# A nanobody against a bacterial deaminase domain protein

The target is a bacterial CMP/dCMP-type deaminase domain-containing protein.

Target sequence: MKIIHKTIRKSYANWNPNPLIRCYHYAAAFDGNKMICFTQNNPIKTHARAYRIGEQFNLPKYKEYPYVHAESHLISKLLDRYNTIDPNWSICVIRINRKGLILGSKPCDNCSKLLKAVGLESVYYSTDDGNFVDSDSNYLILS

Starting nanobody, numbered sequentially along its chain, as is the target: QVQLVESGGGLVQPGRSLRLSCAASGYILDLYLTAWYRQAPGKQRELVASIIPNGNTDYADSVKGRFTISRDNGKNTVYLQMNSLKPEDTAVYYCNVQQTPYWGQGTQVTVSS

The predicted pose of the binder on its target:
Amino acid sequence: MKIIHKTIRKSYANWNPNPLIRCYHYAAAFDGNKMICFTQNNPIKTHARAYRIGEQFNLPKYKEYPYVHAESHLISKLLDRYNTIDPNWSICVIRINRKGLILGSKPCDNCSKLLKAVGLESVYYSTDDGNFVDSDSNYLILS
Amino acid sequence: QVQLVESGGGLVQPGRSLRLSCAASGYILDLYLTAWYRQAPGKQRELVASIIPNGNTDYADSVKGRFTISRDNGKNTVYLQMNSLKPEDTAVYYCNVQQTPYWGQGTQVTVSS
């Protein structure tokens, strides 16, 4: 619960709607309840690390379309900061639209493969009704 | 899941004020978009005002400058201050969290001479 609340608050603190961007994706990594990294997508730019992640983990869609997704950006920053990915870390992903509604943010197939390949099993993501699901597909109700 | 209780409606004369309250249990309101809607007889429900976790607000053009949405995080309550009320503001007012399909009973506001 604390990781979901922290992710929501941090995301809205960074939410700045732009007419050219329909949705804002954010990803946060946690060691226990401590946020150790926070990123957002960049729908306009590509990222060399995303391209190389596609090569390193044999994920061809990152090589063809190396746009910065929040998840791949997060993995890139974690590797830059710590030189490793601890399998005990948790990831929380959220999507917010231009009106400020939380919408579904299930990682795409490519990002799901990346998260599995780096050994991260604790993944939480938002649903279209503003709730969250965990890596076991349990439906979490915020309270 | 969400229990929302609207209150503060009533019958008032044009030009007067009312303050509506939306109290929630089971949800932490400062984590979500919370909004007031209204529905007059024979009309579709319309958005009146919204507030998001960072405090930003938005208003329908018909109420700008007269209505103010606010949130008290300590009480887990969202308010709608309605000033300079007009007969066209007559409606049942509802609060809602994240545009979920869950709606409460609403609170009736009637503005009449």
């Amino acid at each position: 619960m604390k990781i979901i609340h922290k992710t929501i608050r941090k995301s809205y603190a960074n939410w700045n709607p732009n007419p050219l961007i329909r949705c804002y994706h954010y990803a946060a990594a946690f060691d226990g309840n401590k946020m150790i990294c926070f990123t957002q997508n960049n729908p306009i730019k590509t990222h060399a690390r995303a391209y190389r992640i596609g090569e390193q983990f044999n994920l061809p869609k990152y090589k063809e379309y190396p746009y910065v997704h929040a998840e791949s950006h997060l993995i890139s920053k974690l590797l830059d900061r710590y030189n490793t990915i601890d399998p005990n870390w948790s990831i929380c992903v959220i999507r917010i639209n231009r009106k400020g509604l939380i919408l579904g943010s299930k990682p795409c197939d490519n990002c799901s493969k990346l998260l599995k390949a780096v050994g991260l099993e604790s993944v939480y993501y938002s649903t279209d009704d503003g709730n969250f699901v965990d890596s076991d597909s349990n439906y979490l109700i915020l309270s | 899941q969400v229990q929302l209780v609207e209150s503060g409606g009533g019958l008032v004369q044009p030009g007067r004020s009312l303050r509506l309250s939306c109290a929630a249990s089971g949800y932490i309101l400062d984590l979500y978009l919370t909004a007031w809607y209204r529905q007059a007889p024979g009309k579709q429900r319309e958005l009146v005002a919204s507030i998001i976790p960072n405090g930003n607000t938005d208003y329908a053009d018909s109420v700008k400058g007269r209505f103010t949405i606010s949130r008290d995080n300590g009480k887990n309550t969202v308010y709608l201050q309605m000033n300079s009320l007009k007969p066209e503001d007559t409606a049942v007012y509802y609060c809602n969290v994240q545009q979920t399909p869950y709606w409460g009973q609403g609170t009736q506001v009637t503005v009449s001479s």

All structures and outcomes here are computed, with each effect inferred by comparing predicted interfaces rather than measured.

## CDR2 and the neighbouring loops

What does I52->V do in the binder's CDR2? This candidate is expected to be a stronger binder than the starting design. I52 packs against the target's Y12 and W15. Valine, one carbon smaller, keeps both contacts and adds the target's G100, perhaps because it lets the loop settle closer. V52 is carried forward.

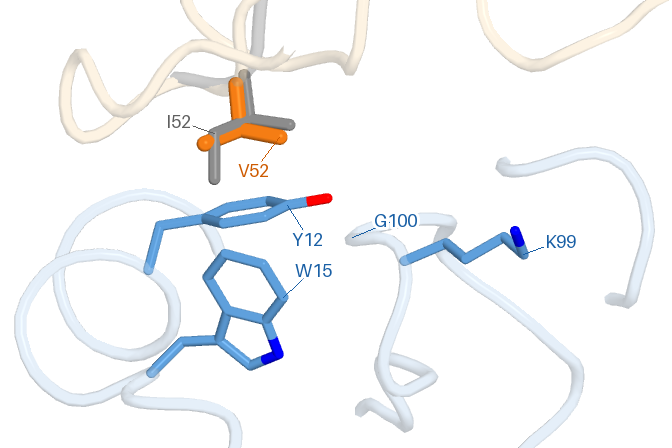
I52->V near the target's Y12, W15, K99 and G100, with the old side chain gray, the new one orange and target residues blue. These views use one predicted model apiece and draw its polar contacts as dashes; the discussion ignores those that don't recur across predictions.

What about I28->L/L33->H/Q99->E, in CDR1 and CDR3? The prediction is a stronger binder than the best design so far. L28 still rests on the target's S143, and H33 takes over the packing on its G100 and L101. The binder's E99 stays against L101 and adds a salt bridge to the target's K99. That charge pair may help, though no change is tested alone. All three are kept.

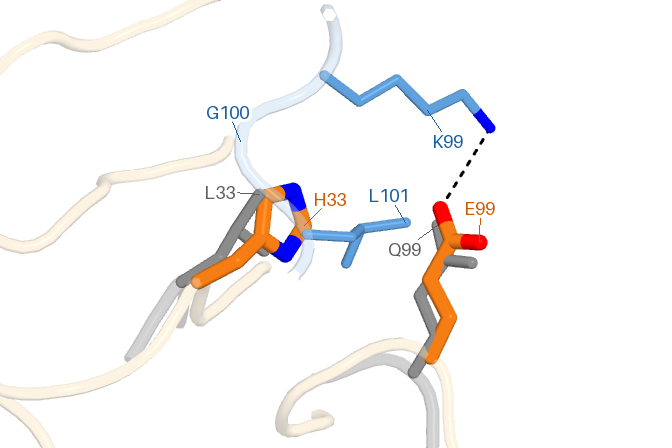
L33->H and Q99->E beside the target's K99, G100 and L101.

How does G26->T/V52->Y/Q98->L fare? It is expected to bind much more weakly than the best design so far, and it is dropped. The model cannot place it reliably, so only the old contacts offer clues. The binder's Q98 packs on the target's L101 and I102 and hydrogen-bonds to the I102 backbone, a bond that a leucine side chain cannot make. Tyrosine may also crowd the space that valine fills.

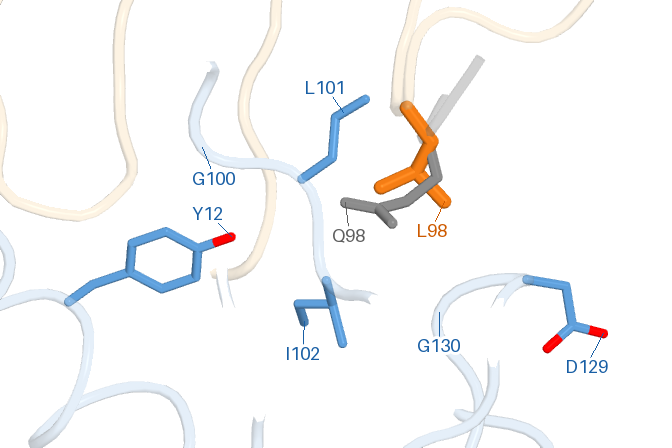
Q98->L with the target's Y12, G100 to I102, D129 and G130.

## Facing the helix at R9 and Y12

Where does L28->S/D30->S/P53->Y lead? To a much weaker predicted binder, with no dependable pose. In the best design so far, which stays, D30 forms a salt bridge with the target's R9, and P53 lies against its Y12. Serine gives up the charge, while tyrosine replaces a compact, rigid ring with a bulky side chain. Either could be costly, as could shrinking L28.

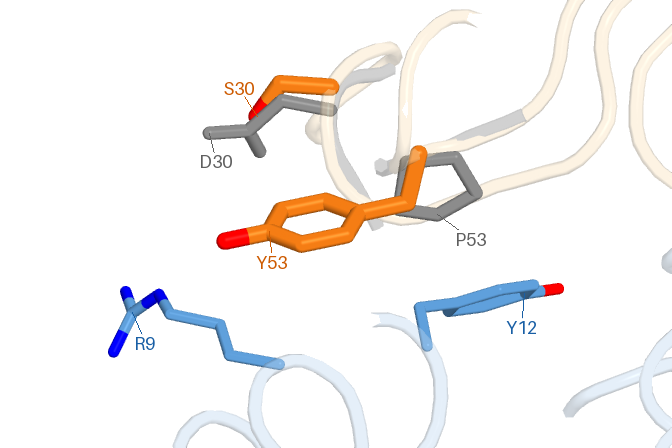
P53->Y and D30->S next to the target's R9 and Y12.

What happens with D30->E/H33->P/E99->Q? This candidate is expected to be a weaker binder and is set aside. E30 preserves the bridge to the target's R9, and P33 still packs on its G100 and L101. The binder's Q98 even gains contact with the target's D129 and G130. Neutral Q99, however, loses the bridge to the target's K99. That may contribute, though proline's backbone constraints could matter too.

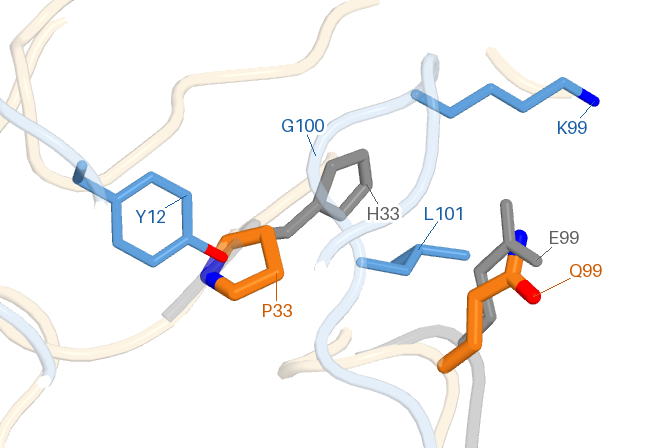
H33->P and E99->Q with the target's Y12, K99, G100 and L101.

And D30->A/V52->L/Q98->Y? Binding is predicted to be far weaker, so nothing is retained. No trustworthy arrangement emerges. Alanine cannot pair with the target's R9, leucine reshapes the side chain facing its Y12, and tyrosine removes the amide beside its I102 backbone. Their effects cannot be separated.

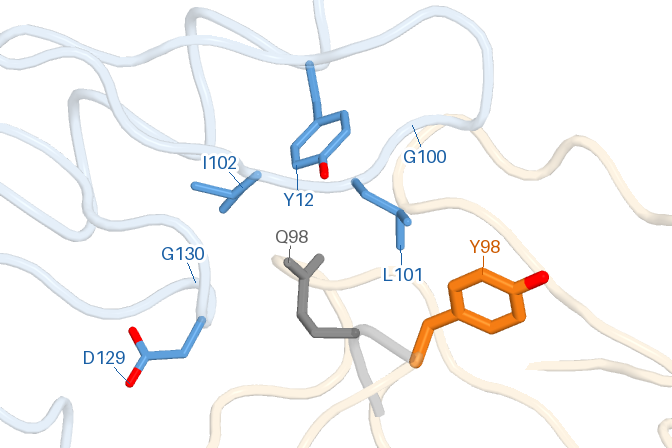
Q98->Y among the target's Y12, G100 to I102, D129 and G130.

## CDR1 and the CDR2 turn

Does Y27->W, alone in CDR1, make a difference? It is expected to bind about as well as the best design so far. The binder's Y27 only grazes the target's L142, and tryptophan finds no consistent partner. With little contact lost or gained, the tyrosine stays.

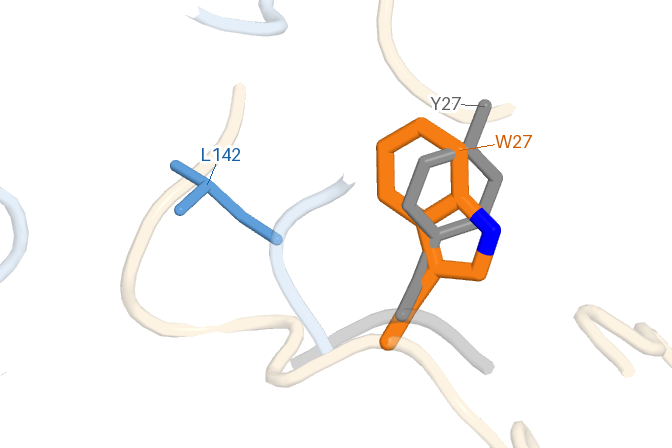
Y27->W near the target's L142.

What follows from L28->K/P53->L/N54->H? A much weaker binder is expected, and the candidate is discarded. Its placement on the target is uncertain. The binder's P53 and N54 both pack on the target's Y12, and N54 also hydrogen-bonds to that residue's backbone. Replacing both plausibly disturbs a closely fitted turn, although the new charge at 28 may share the blame.

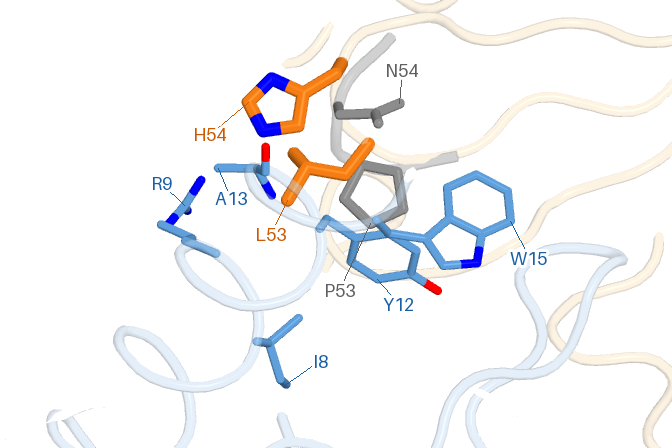
N54->H and P53->L by the target's I8, R9, Y12, A13 and W15.

How about L31->P/Y32->G/N56->K? This one is expected to bind far less strongly and is not kept. The binder's L31 nestles among the target's H5, I8, R9 and L142, whereas proline holds no lasting contact. G32 gives up tyrosine's packing on the target's I102, G130 and L142, along with a hydrogen bond to the G130 backbone. The binder's H33 also loses the target's G100. New packing of K56 on the target's W15, and of Q98 on its G130, apparently cannot compensate.

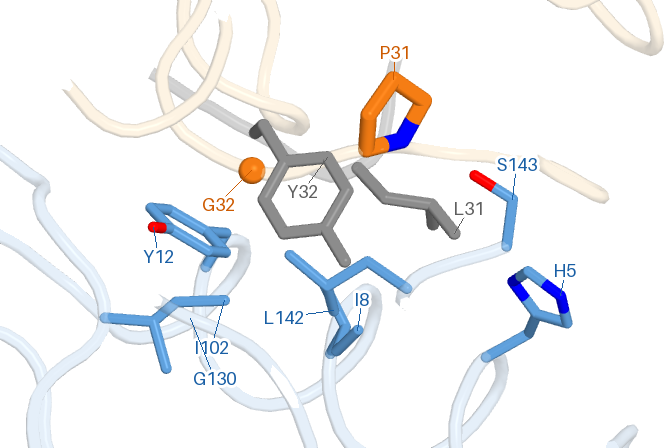
Y32->G and L31->P with the target's H5, I8, Y12, I102, G130, L142 and S143.

What comes of L31->F/P53->V/E99->D? The model points to a much weaker binder, so the best design so far stands. F31 and V53 keep their predecessors' partners, but the shorter D99 makes no bridge to the target's K99. The binder's Y32 loses its packing on the target's I102 and its bond to the G130 backbone, bonding to N131 instead. These shifts suggest a poorer fit, but do not clearly explain so large a drop.

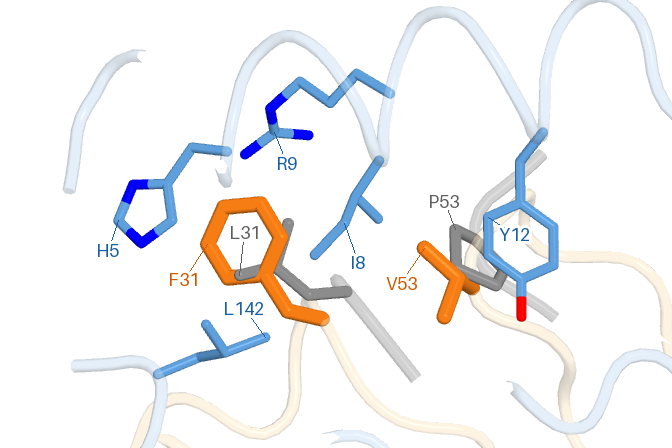
L31->F and P53->V against the target's H5, I8, R9, Y12 and L142.

What does Y32->G do by itself? Expected binding is essentially unchanged, and the change is not adopted. Tyrosine's contacts vanish, leaving glycine just brushing the target's Y12. Other binder residues appear to compensate: L28 forms a backbone-to-backbone hydrogen bond with the target's L142, and Q98 packs on its D129 and G130. The earlier drop with L31->P/Y32->G/N56->K therefore probably owes more to the other changes, most plausibly the loss of L31.

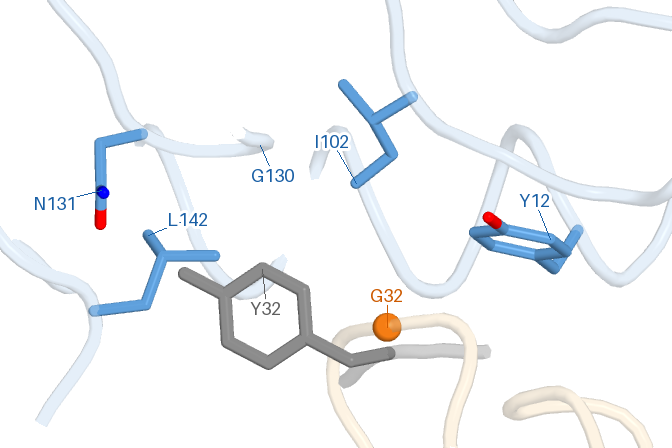
Y32->G near the target's Y12, I102, G130, N131 and L142.

What about G26->F, at the start of CDR1? It is expected to be neither a stronger nor a weaker binder. Glycine skims the target's I141, L142 and S143, and phenylalanine only skims the last two. This rim position seems to offer a ring little to pack against, so G26 remains.

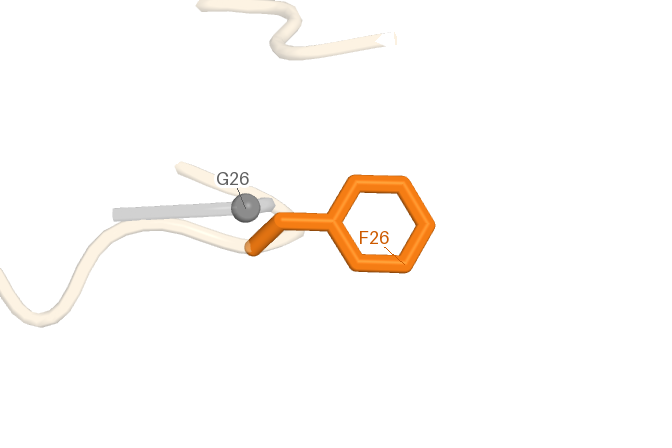
G26->F, with no target residue close enough to be drawn.

## CDR3 and the other binding loops

How does Y32->V/Q98->N/P101->G compare with the best design so far? It is expected to be a stronger binder, and all three changes are carried forward. N98 retains glutamine's contacts with the target's L101 and I102, adds packing on D129 and G130, and hydrogen-bonds to the backbones of both I102 and D128. The binder's G101, unlike the proline, lightly touches the target's D129.

V32 only brushes the target's I102, but the binder's Y27 now bonds to the G130 backbone and packs on I141 and L142, much as Y32 did on G130 and L142. A smaller residue at 32 and a more flexible CDR3 may allow this rearrangement, though no single change can be credited. The salt bridge from E99 to the target's K99 disappears, so it seems dispensable here.

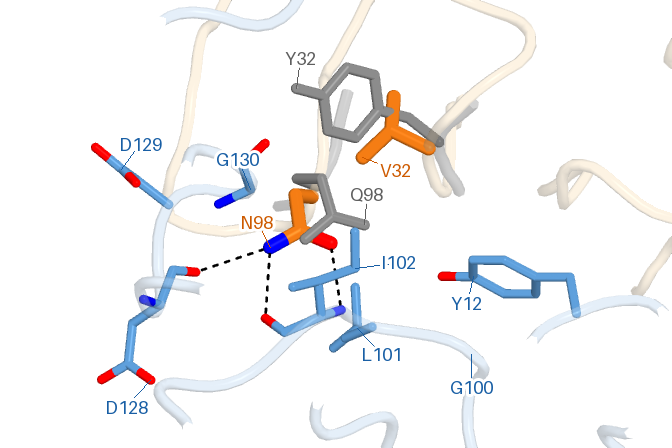
Q98->N and Y32->V with the target's Y12, G100 to I102 and D128 to G130.

What is the effect of G26->E/N54->Y/N98->L? The candidate is expected to be a far weaker binder and goes no further. The model settles on no convincing pose. Both replaced asparagines hydrogen-bond to the target's backbone, N54 at Y12 and N98 at I102 and D128. Losing these small amides is a likelier cause than the change at the rim.

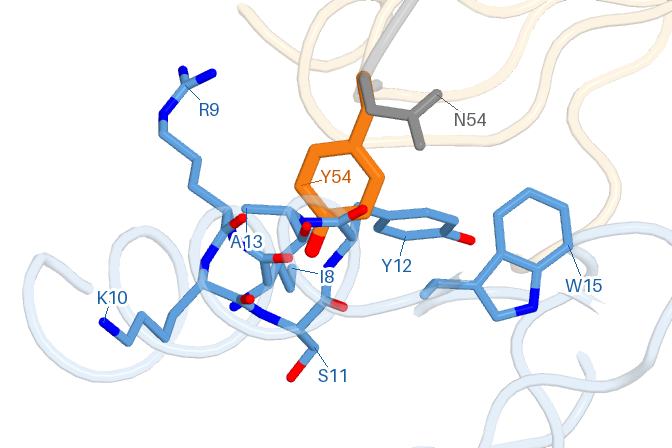
N54->Y, with the candidate laid onto the earlier design's pose, beside the target's I8 to A13 and W15.

And what of L28->D/P53->W/N54->V? Here the prediction is much weaker binding, with no reliable docking, and the changes are dropped. Aspartate puts a charge where leucine packs on the target's S143. Tryptophan may crowd the target's Y12, and valine's side chain cannot hydrogen-bond to its backbone.

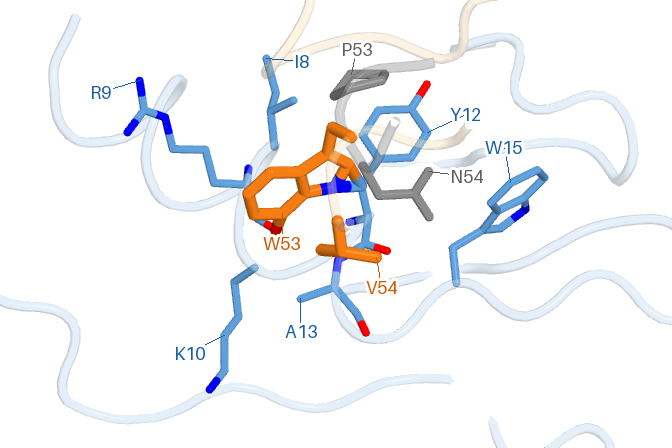
P53->W and N54->V near the target's I8, R9, K10, Y12, A13 and W15.

## What this target wants from a binder

The best design overall carries I28->L/Y32->V/L33->H/I52->V/Q98->N/Q99->E/P101->G. It is expected to be a much stronger binder than the starting design, and its interface is predicted with confidence.

Final sequence: QVQLVESGGGLVQPGRSLRLSCAASGYLLDLVHTAWYRQAPGKQRELVASIVPNGNTDYADSVKGRFTISRDNGKNTVYLQMNSLKPEDTAVYYCNVNETGYWGQGTQVTVSS

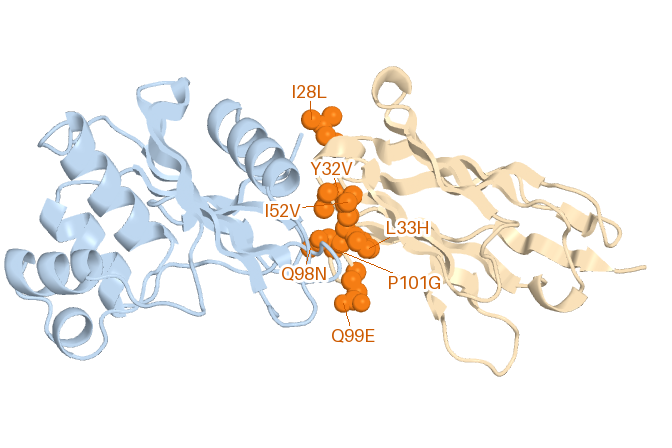
The whole final complex, with the target pale blue, the binder pale orange and side chains that differ from the start as orange spheres.

Along the target's helix, the predictions favor an acid at binder position 30 for R9, leucine at 31 against H5, I8 and R9, and the compact V52, P53 and N54 around Y12. Of these, only the valine is supported by a change made alone.

On the target's loops, they favor H33 and E99 packing on L101, and a small amide at 98 that bonds to the backbone at I102 and D128. In the final model, the binder's T100 also bonds to the D128 backbone, and its Y102 to the target's N131. Near the target's C-terminus, the binder's Y27 and L28 hold I141 to S143, while position 32 can be small and 26 gains nothing from a ring.

The predictions argue against replacing P53 or N54, removing the charge at 30, putting proline at 31, or placing leucine or tyrosine at 52 or 98. Each appears only alongside other changes, so these cautions are inferences. Overall, the modelled interface favors compact side chains and hydrogen bonds to the target's backbone over added bulk.